# A nanobody against the helices and strands of a NIPSNAP domain

## The starting design

The starting design is a nanobody (VHH) that sits with its framework against a helical surface of its target, while its binding loops, the CDRs, reach across both helices and strands. The target is a NIPSNAP domain-containing protein from Actinomycetota, possibly one domain of a longer chain.

Target sequence: MKVTHTTQWQVKMGRQGDFLNVNRRAAEIHKRLGASEIKLLGALAGAPQSQWTYVMIFDDEAAFANAMVAMDTDQEWLALGAEFVVDPPAEATNSMLARDLLS

Starting nanobody: QVQLVESGGGMVQPGGSLRLSCAASGFISDDGFMSWVRRAPGKGPEWVSTIFLIDGIKSYAESVEGRFTISRDNAKNTLYLQMNSLKPEDTALYYCAKPKDERPFGGRGYWGQGTQVTVSS

The two are predicted to dock like this:
Amino acid sequence: MKVTHTTQWQVKMGRQGDFLNVNRRAAEIHKRLGASEIKLLGALAGAPQSQWTYVMIFDDEAAFANAMVAMDTDQEWLALGAEFVVDPPAEATNSMLARDLLS
Amino acid sequence: QVQLVESGGGMVQPGGSLRLSCAASGFISDDGFMSWVRRAPGKGPEWVSTIFLIDGIKSYAESVEGRFTISRDNAKNTLYLQMNSLKPEDTALYYCAKPKDERPFGGRGYWGQGTQVTVSS
């Protein structure tokens, strides 16, 4: 059964381009570490346009767990995180880990 | 502040068994997951096993499935790894971890200092 991790972000005014670039880099790293699919969603309705959702999809719980452990020691991921916290273009507001019940 | 301390390692012959413990101090939420990770000499970290805390679903690396069992005692705030049918290739420093699941950027999760397991004839 597939596993989905989502993070909701509040993007700072004028920083959308910076945050898009951050998520493109993050997606490449997460795919290398085992994510089967990555999506970055902007609201069309039901939430402000400043709210973006980053979605990671894994084939199963083992793939997800392996990736999370790998991220804690992956130098490329650690470097991106160190860069991000200096002047963050967005703030994480919520996260969720769920099973895809239709998978 | 969460602190994780592993114990129960030691030297054992091939085919033997060990039970590792990971005592957690401080608050650990009942969501997310906890994992065992190992580092063999000269190698990088290798994921071993994970337990998801809300429903107790367990996952194992293919190399240990059927031989190792992860479990948790919520009352004692302790994570276990029962290791049976040990092989020389299981020799490693074993860590327990609580990765951060609420923030995809910044900071590492919580890791212990590790406990050594040595399997040799």

Numbering runs sequentially along each chain and follows no antibody scheme. Residues belong to the nanobody unless identified as the target's. All structures are models, and every effect on binding comes from calculation rather than experiment.

Framework residues V37, P45, W47 and W111 cover the target's helical stretch from A62 to T73. F33 in CDR1 lies against target F64 and M68. In CDR2, F52 meets target E61, F64 and L97, and D55 forms a salt bridge with target R99. CDR3 places P104 against target W9 and sets F105 among target W9, V22, A26, W77, L80 and F84, a hydrophobic cluster. Hydrogen bonds tie R108, G109 and W111 to target D72.

Each mutant is compared with the template, the best design so far, which at first is the starting nanobody.

## CDR2 and the hydrophobic cluster

The mutant F52->N + S59->R + P104->T gives a large predicted loss. It has no reliable modelled pose, so its contacts are unknown. In the template, F52 lies against nonpolar target side chains, S59 against target A62, and P104 against target W9. Trading two nonpolar rings for polar groups while adding a long, charged arginine plausibly spoils that fit, but no swap can be singled out. The template is kept.

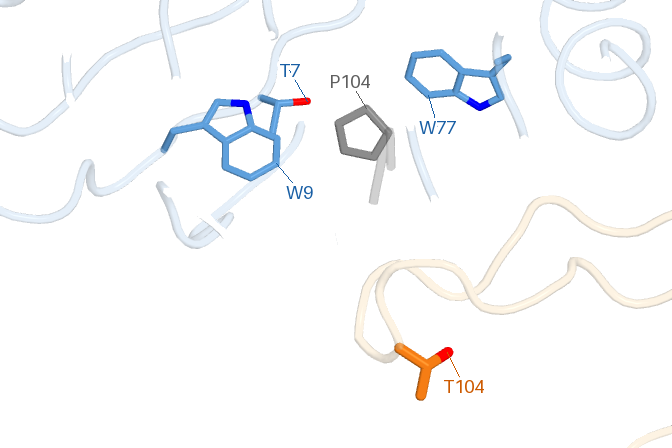
P104->T near target T7, W9 and W77, with the mutant laid onto the template's pose; in close-ups the old side chain is gray, the new one orange and target residues blue. These views use one predicted model apiece and draw its polar contacts as dashes; some don't hold up in repeat predictions, and the text doesn't count them.

With F105->P + R108->H, both in CDR3, the prediction is essentially unchanged. Proline retains target W9, W77, L80 and F84, though it cannot reach V22 and A26 as phenylalanine does. Histidine gives up the arginine's hydrogen bond to the backbone of target D72 and its contact with target L78. These lost contacts seem dispensable, unless the swaps offset each other. Neither is adopted here.

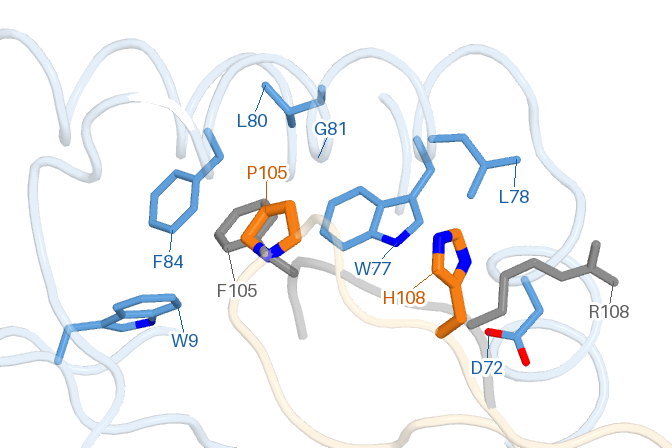
F105->P + R108->H with target W9, D72, W77, L78, L80 and F84.

F105->V + G109->M produces no clear predicted change. Valine covers less of the cluster, meeting only target W9, W77 and F84. Methionine preserves the backbone hydrogen bond to target D72 and adds packing against that residue. Elsewhere, hydrogen bonds from D101 to target H5 and from R108 to target D72 disappear. Gains and losses may cancel, and the template stays.

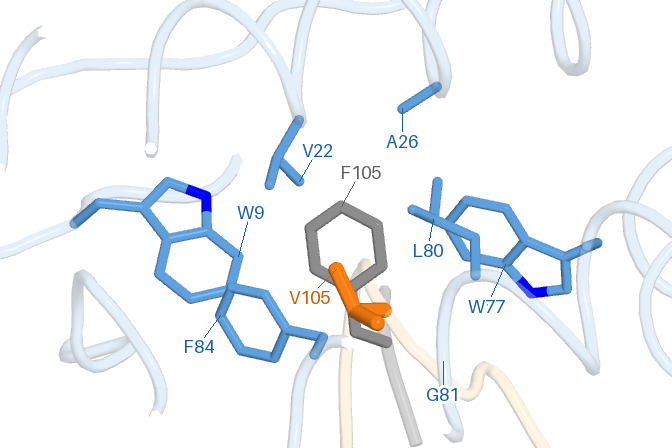
F105->V among target W9, V22, A26, W77, L80 and F84.

The pair R103->L + F105->P is favored by the calculation. R103, in CDR3, has no stable partner, whereas leucine settles against target H5 on a strand and target M68 on a helix. Proline again holds target W9, W77, L80 and F84. A branched hydrocarbon suits a methionine neighbor and is cheaper to bury than a charge. Since proline also appears in an earlier neutral pair, leucine is the likelier source of the gain, although it is not tested alone. Both swaps enter the template.

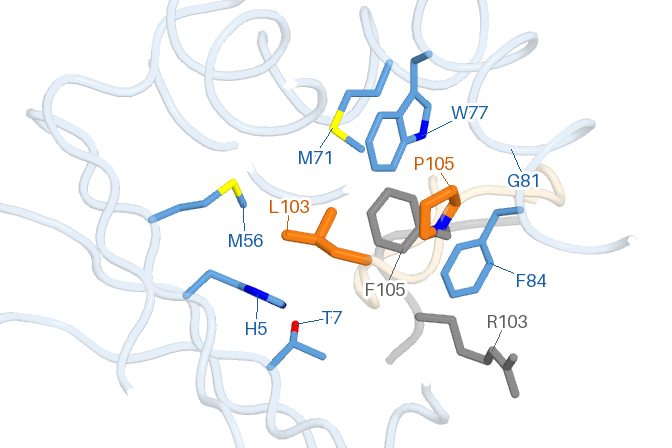
R103->L + F105->P with target H5, T7, M56, M71, W77 and F84.

For S59->T + P104->A + G109->S, the predicted effect is positive. In CDR2, serine 59 touches target A62, while threonine, with its extra methyl group, rests against target E61. P104 only grazes target W9 and W77 in this template, but alanine sits firmly against W9. Position 109 stays hydrogen-bonded to target D72 and gains a hydroxyl, a suitable neighbor for a carboxylate. Removing one of two consecutive prolines may also help the loop settle. The contributions cannot be separated, and all three swaps are carried forward.

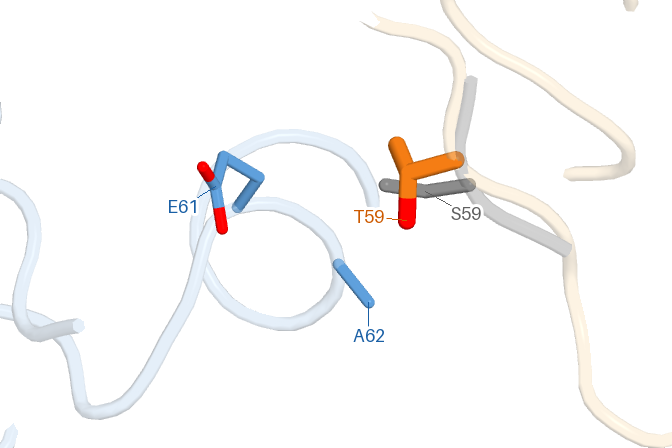
S59->T beside target E61 and A62.

## CDR3 where strands meet helices

The CDR3 mutant D101->E + E102->F + G106->R is disfavored by the calculation. D101, which now makes a backbone hydrogen bond to target S95, becomes a glutamate without a lasting contact. Position 102 trades a light touch on target A92 and S95 for packing and a backbone hydrogen bond at target H5. G106 skims target G81 and V85, and arginine merely skims target W9 and W77 instead. The pose shifts, separating L103 from target M68 and P105 from target L80, so the added bulk seems to cost existing packing. The template is retained.

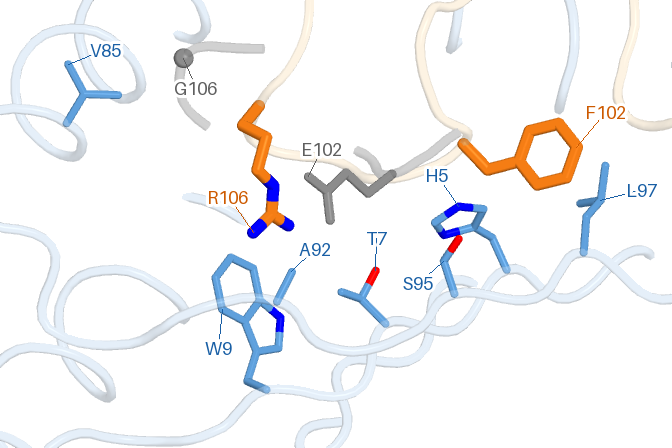
E102->F + G106->R with target H5, W9, V85, A92 and S95.

A predicted loss follows from L103->F + A104->P + P105->F. The template's leucine touches target H5, F64 and M68, but phenylalanine misses F64. Proline 104 leaves target W9 and only brushes target A92. Phenylalanine 105 gains target G81 while giving up W77 and L80, and D101 loses its bond to target S95. Two large rings flanking a rigid proline may be hard to seat together. The swaps are dropped.

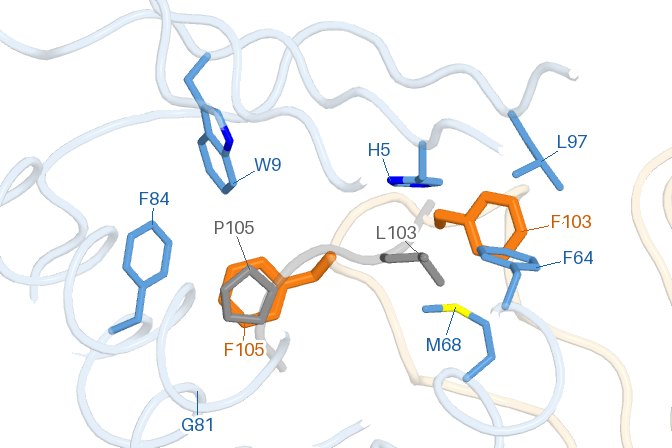
L103->F + P105->F with target H5, W9, F64, M68, G81 and F84, the template laid onto the mutant's pose.

For E102->Q + L103->N, the predicted effect is negative. Glutamine lacks even the glutamate's faint contact with target A92 and S95. Asparagine stays beside target H5 and finds target M56, but leaves target F64 and M68. Asparagine is close to leucine in shape, so the result suggests that nonpolar character matters at 103, though removing the charge at 102 may contribute. The template stands.

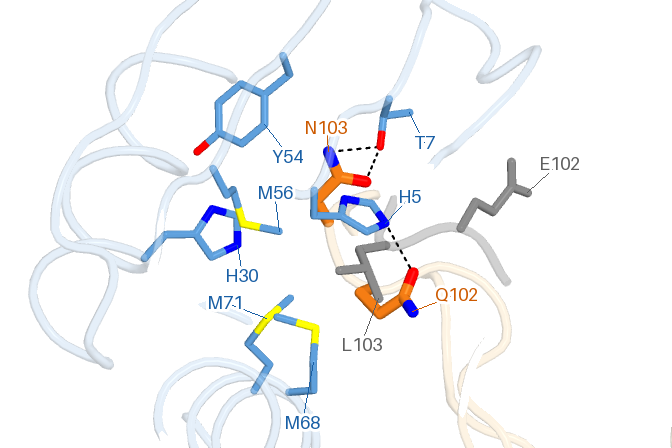
E102->Q + L103->N with target H5, T7, M56, M68 and M71.

The calculation disfavors A104->P + P105->F, which restores the starting residues at both positions. Proline keeps target W9 and adds target T7 and a backbone hydrogen bond to target W77. Phenylalanine keeps all the partners of P105 and adds target V22 and G81. The contacts do not explain this result, which shows that touching more residues need not improve a prediction. A104 and P105 remain.

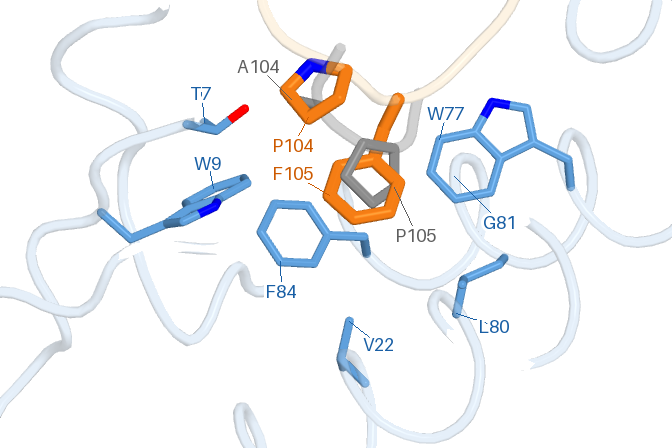
A104->P + P105->F among target T7, W9, V22, W77, G81 and F84.

T59->S + L103->F + R108->G brings a large predicted loss. Serine only skirts target E61 and A62, where threonine rests against E61. Phenylalanine 103 again keeps target H5 and M68 but misses F64. R108 is by now only loosely associated with target D72 and L78, and glycine stays faintly in touch with D72. These changes look modest for so large an effect. Glycine may also loosen the loop, but that is conjecture. None of the swaps is kept.

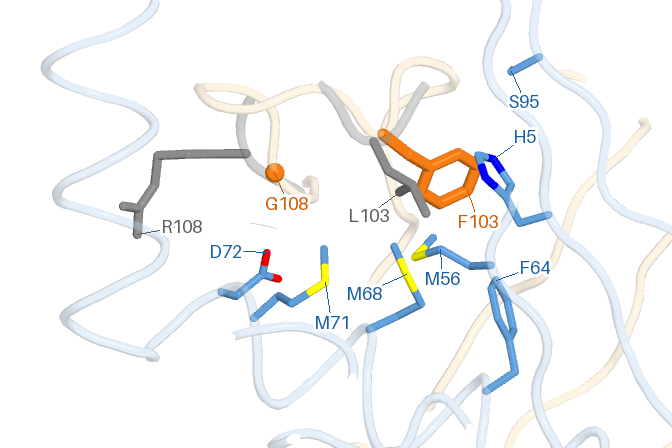
L103->F + R108->G with target H5, F64, M68, M71 and D72.

The combination L103->A + G106->K is strongly disfavored by the calculation. Alanine abandons target H5, F64 and M68 and just reaches target S95. Lysine exchanges the glycine's marginal contacts for equally marginal ones with target M71 and W77. The nanobody shifts, D101 loses its bond to target S95, and P105 parts from target L80. Both mutants with a long, positive side chain at 106 alter the pose, hinting that glycine fits better, although both carry other swaps. The template is unchanged.

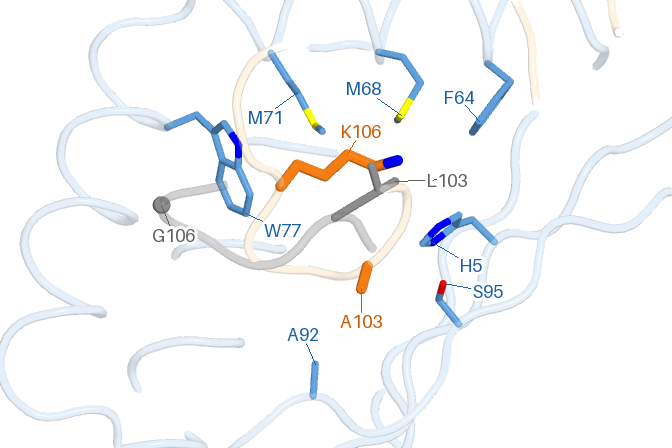
L103->A + G106->K with target H5, F64, M68, M71, W77 and S95.

L103->S + P105->F has a negative predicted effect. The small, polar serine lies against target S95 in place of the leucine's partners. Phenylalanine, despite its size, retains only target W77 from the cluster. As the pose moves, A104 leaves target W9 and the bond between D101 and target S95 breaks, suggesting that these loop residues depend on one another for placement. Both swaps are discarded.

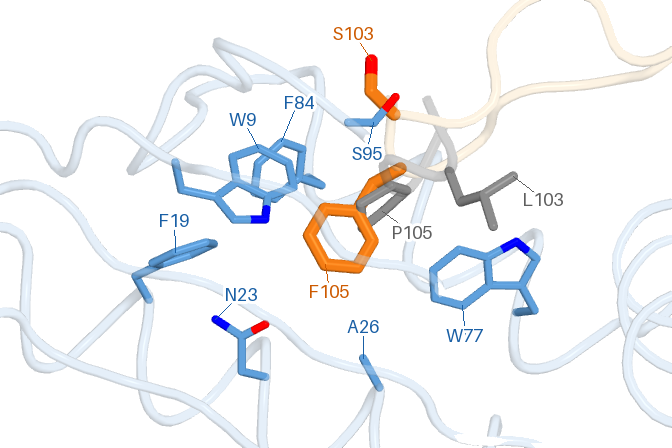
L103->S + P105->F with target W9, A26, W77, F84 and S95.

With D101->N + A104->L, the result is a predicted loss. Asparagine preserves the backbone hydrogen bond to target S95, and leucine keeps target W9 while adding target A92. The contacts offer no clear cause: either the missing charge at 101 or the extra bulk at 104 could matter. The template keeps D101 and A104.

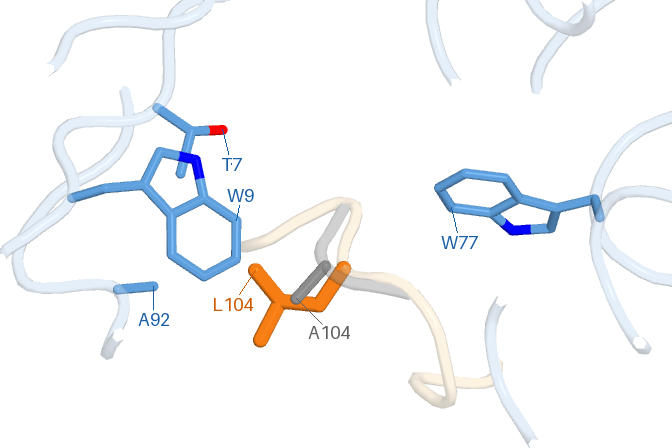
A104->L beside target T7, W9, W77 and A92.

## CDR2 and CDR3 across the site

The mutant D55->E + P105->V is disfavored by the calculation. Glutamate, one methylene longer than aspartate, still forms the CDR2 salt bridge with target R99. Valine meets target W9, W77 and F84 but lacks the proline's contact with target L80. That missing contact, the loss of proline's backbone restraint, or a more flexible salt bridge could each account for the result. Neither swap is adopted.

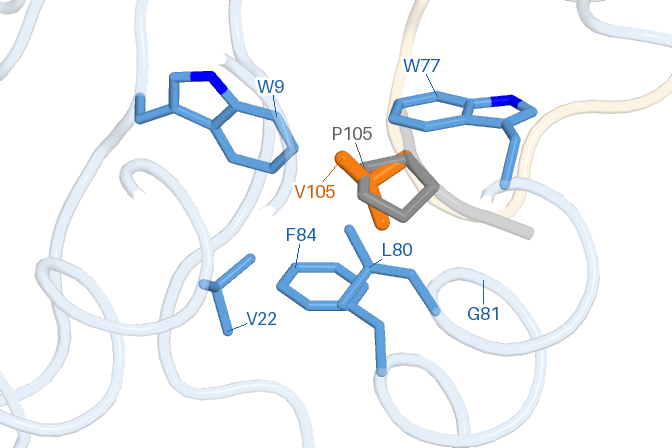
P105->V among target W9, V22, W77, L80 and F84.

For F52->K + E102->I + L103->Y, the predicted effect is strongly negative. The modelling finds no dependable placement, so only the old contacts are informative. Lysine puts a charge where F52 meets target E61, F64 and L97. Tyrosine brings a large ring with a hydroxyl to the leucine's site, and isoleucine removes a charge near target A92 and S95. Both mutants that replace F52 lack a reliable pose, which suggests a role for its ring without isolating one. The template stays.

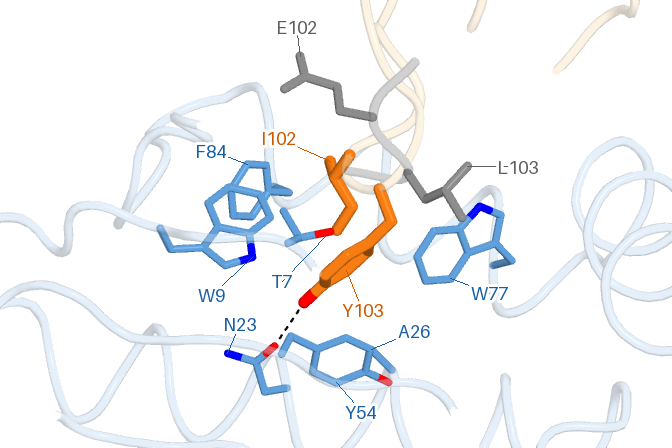
E102->I + L103->Y with target T7, W9, Y54, W77 and F84.

L103->A + P105->F yields a predicted loss. Alanine makes a backbone hydrogen bond to target S95 but surrenders target H5, F64 and M68. Phenylalanine holds target W9, W77 and F84 without L80. Elsewhere, F52 loses target L97, D101 its bond to target S95, and A104 target W9. The new bond apparently cannot compensate for these losses, and the template is kept.

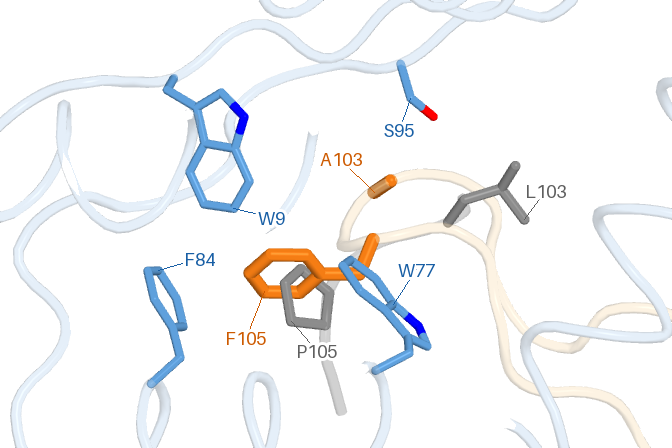
L103->A + P105->F with target W9, W77, F84 and S95, the template laid onto the mutant's pose.

## The periphery of the interface

S29->F + K100->R gives a predicted gain. Neither position, in CDR1 and CDR3 respectively, has a persistent target contact before or after the swap. The visible change is at E102, which now rests against target A92. The larger side chains might influence how the loops sit, but direct contacts do not explain the gain. Both swaps join the template.

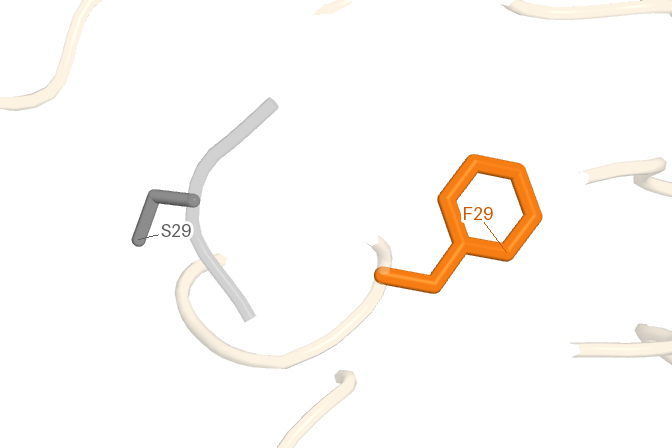
S29->F, with the template laid onto the mutant's pose and no target residue close enough to be drawn.

The pair I28->T + I57->G is favored by the calculation. Position 28, in CDR1, has no stable target partner as either residue. In CDR2, I57 lightly touches target E61 and R99, and glycine retains only a faint contact with R99. Both swaps remove hydrophobic bulk that does little at the interface, and glycine may let CDR2 relax, but the contacts leave the cause open. Both are carried forward.

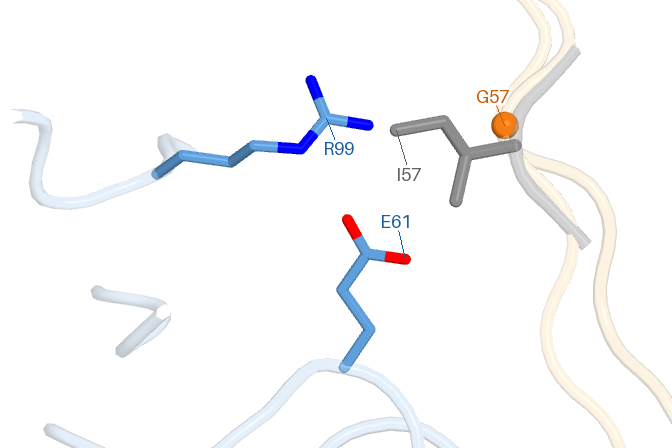
I57->G beside target E61 and R99.

## The whole interface

The best design overall carries I28->T + S29->F + I57->G + S59->T + K100->R + R103->L + P104->A + F105->P + G109->S. It shows a large predicted gain over the start, and its interface is modelled with confidence, though whether it binds is untested.

Final nanobody: QVQLVESGGGMVQPGGSLRLSCAASGFTFDDGFMSWVRRAPGKGPEWVSTIFLIDGGKTYAESVEGRFTISRDNAKNTLYLQMNSLKPEDTALYYCAKPRDELAPGGRSYWGQGTQVTVSS

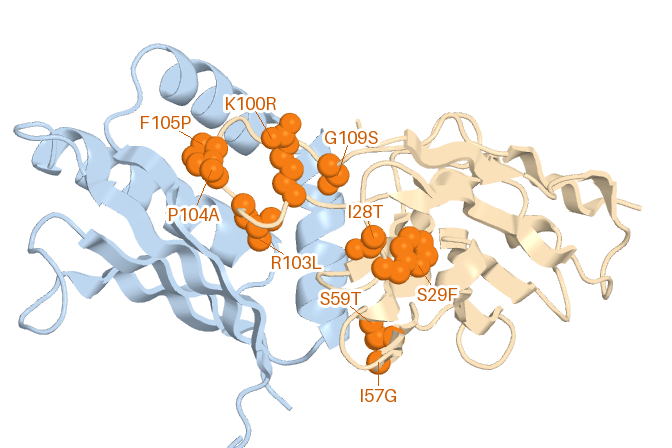
The final complex, with the target pale blue, the nanobody pale orange and side chains that differ from the start as orange spheres.

For this target, the predictions favor a binder that covers the helical face around target F64, A65, M68 and V69 with largely nonpolar side chains. F33, V37, W47 and T50 do this, although no mutant tests them. In CDR2, the favored design has an aromatic F52 against target E61 and L97, an acidic D55 opposite target R99, and a compact T59 beside target E61.

In CDR3, the predictions favor a medium-sized hydrophobic leucine at 103, bridging target H5, F64 and M68. A small alanine at 104 and a rigid proline at 105 then fit against target W9, with the proline extending to target W77, L80 and F84. Hydrogen bonds flank this packing: backbone bonds join D101 to target H5 and S95, while S109 and W111 bond to target D72.

Because every swap comes in combination, the cautions are inferences. The calculation disfavors mutants that make 52 polar, replace L103 with a tiny, polar or aromatic residue, or put a long, positive side chain at 106. Once L103, A104 and P105 are in place, it also disfavors every mutant with a bulkier residue at 104 or 105. What the predictions favor at the hydrophobic cluster is a compact, closely fitting loop, even where larger side chains would touch more of the target.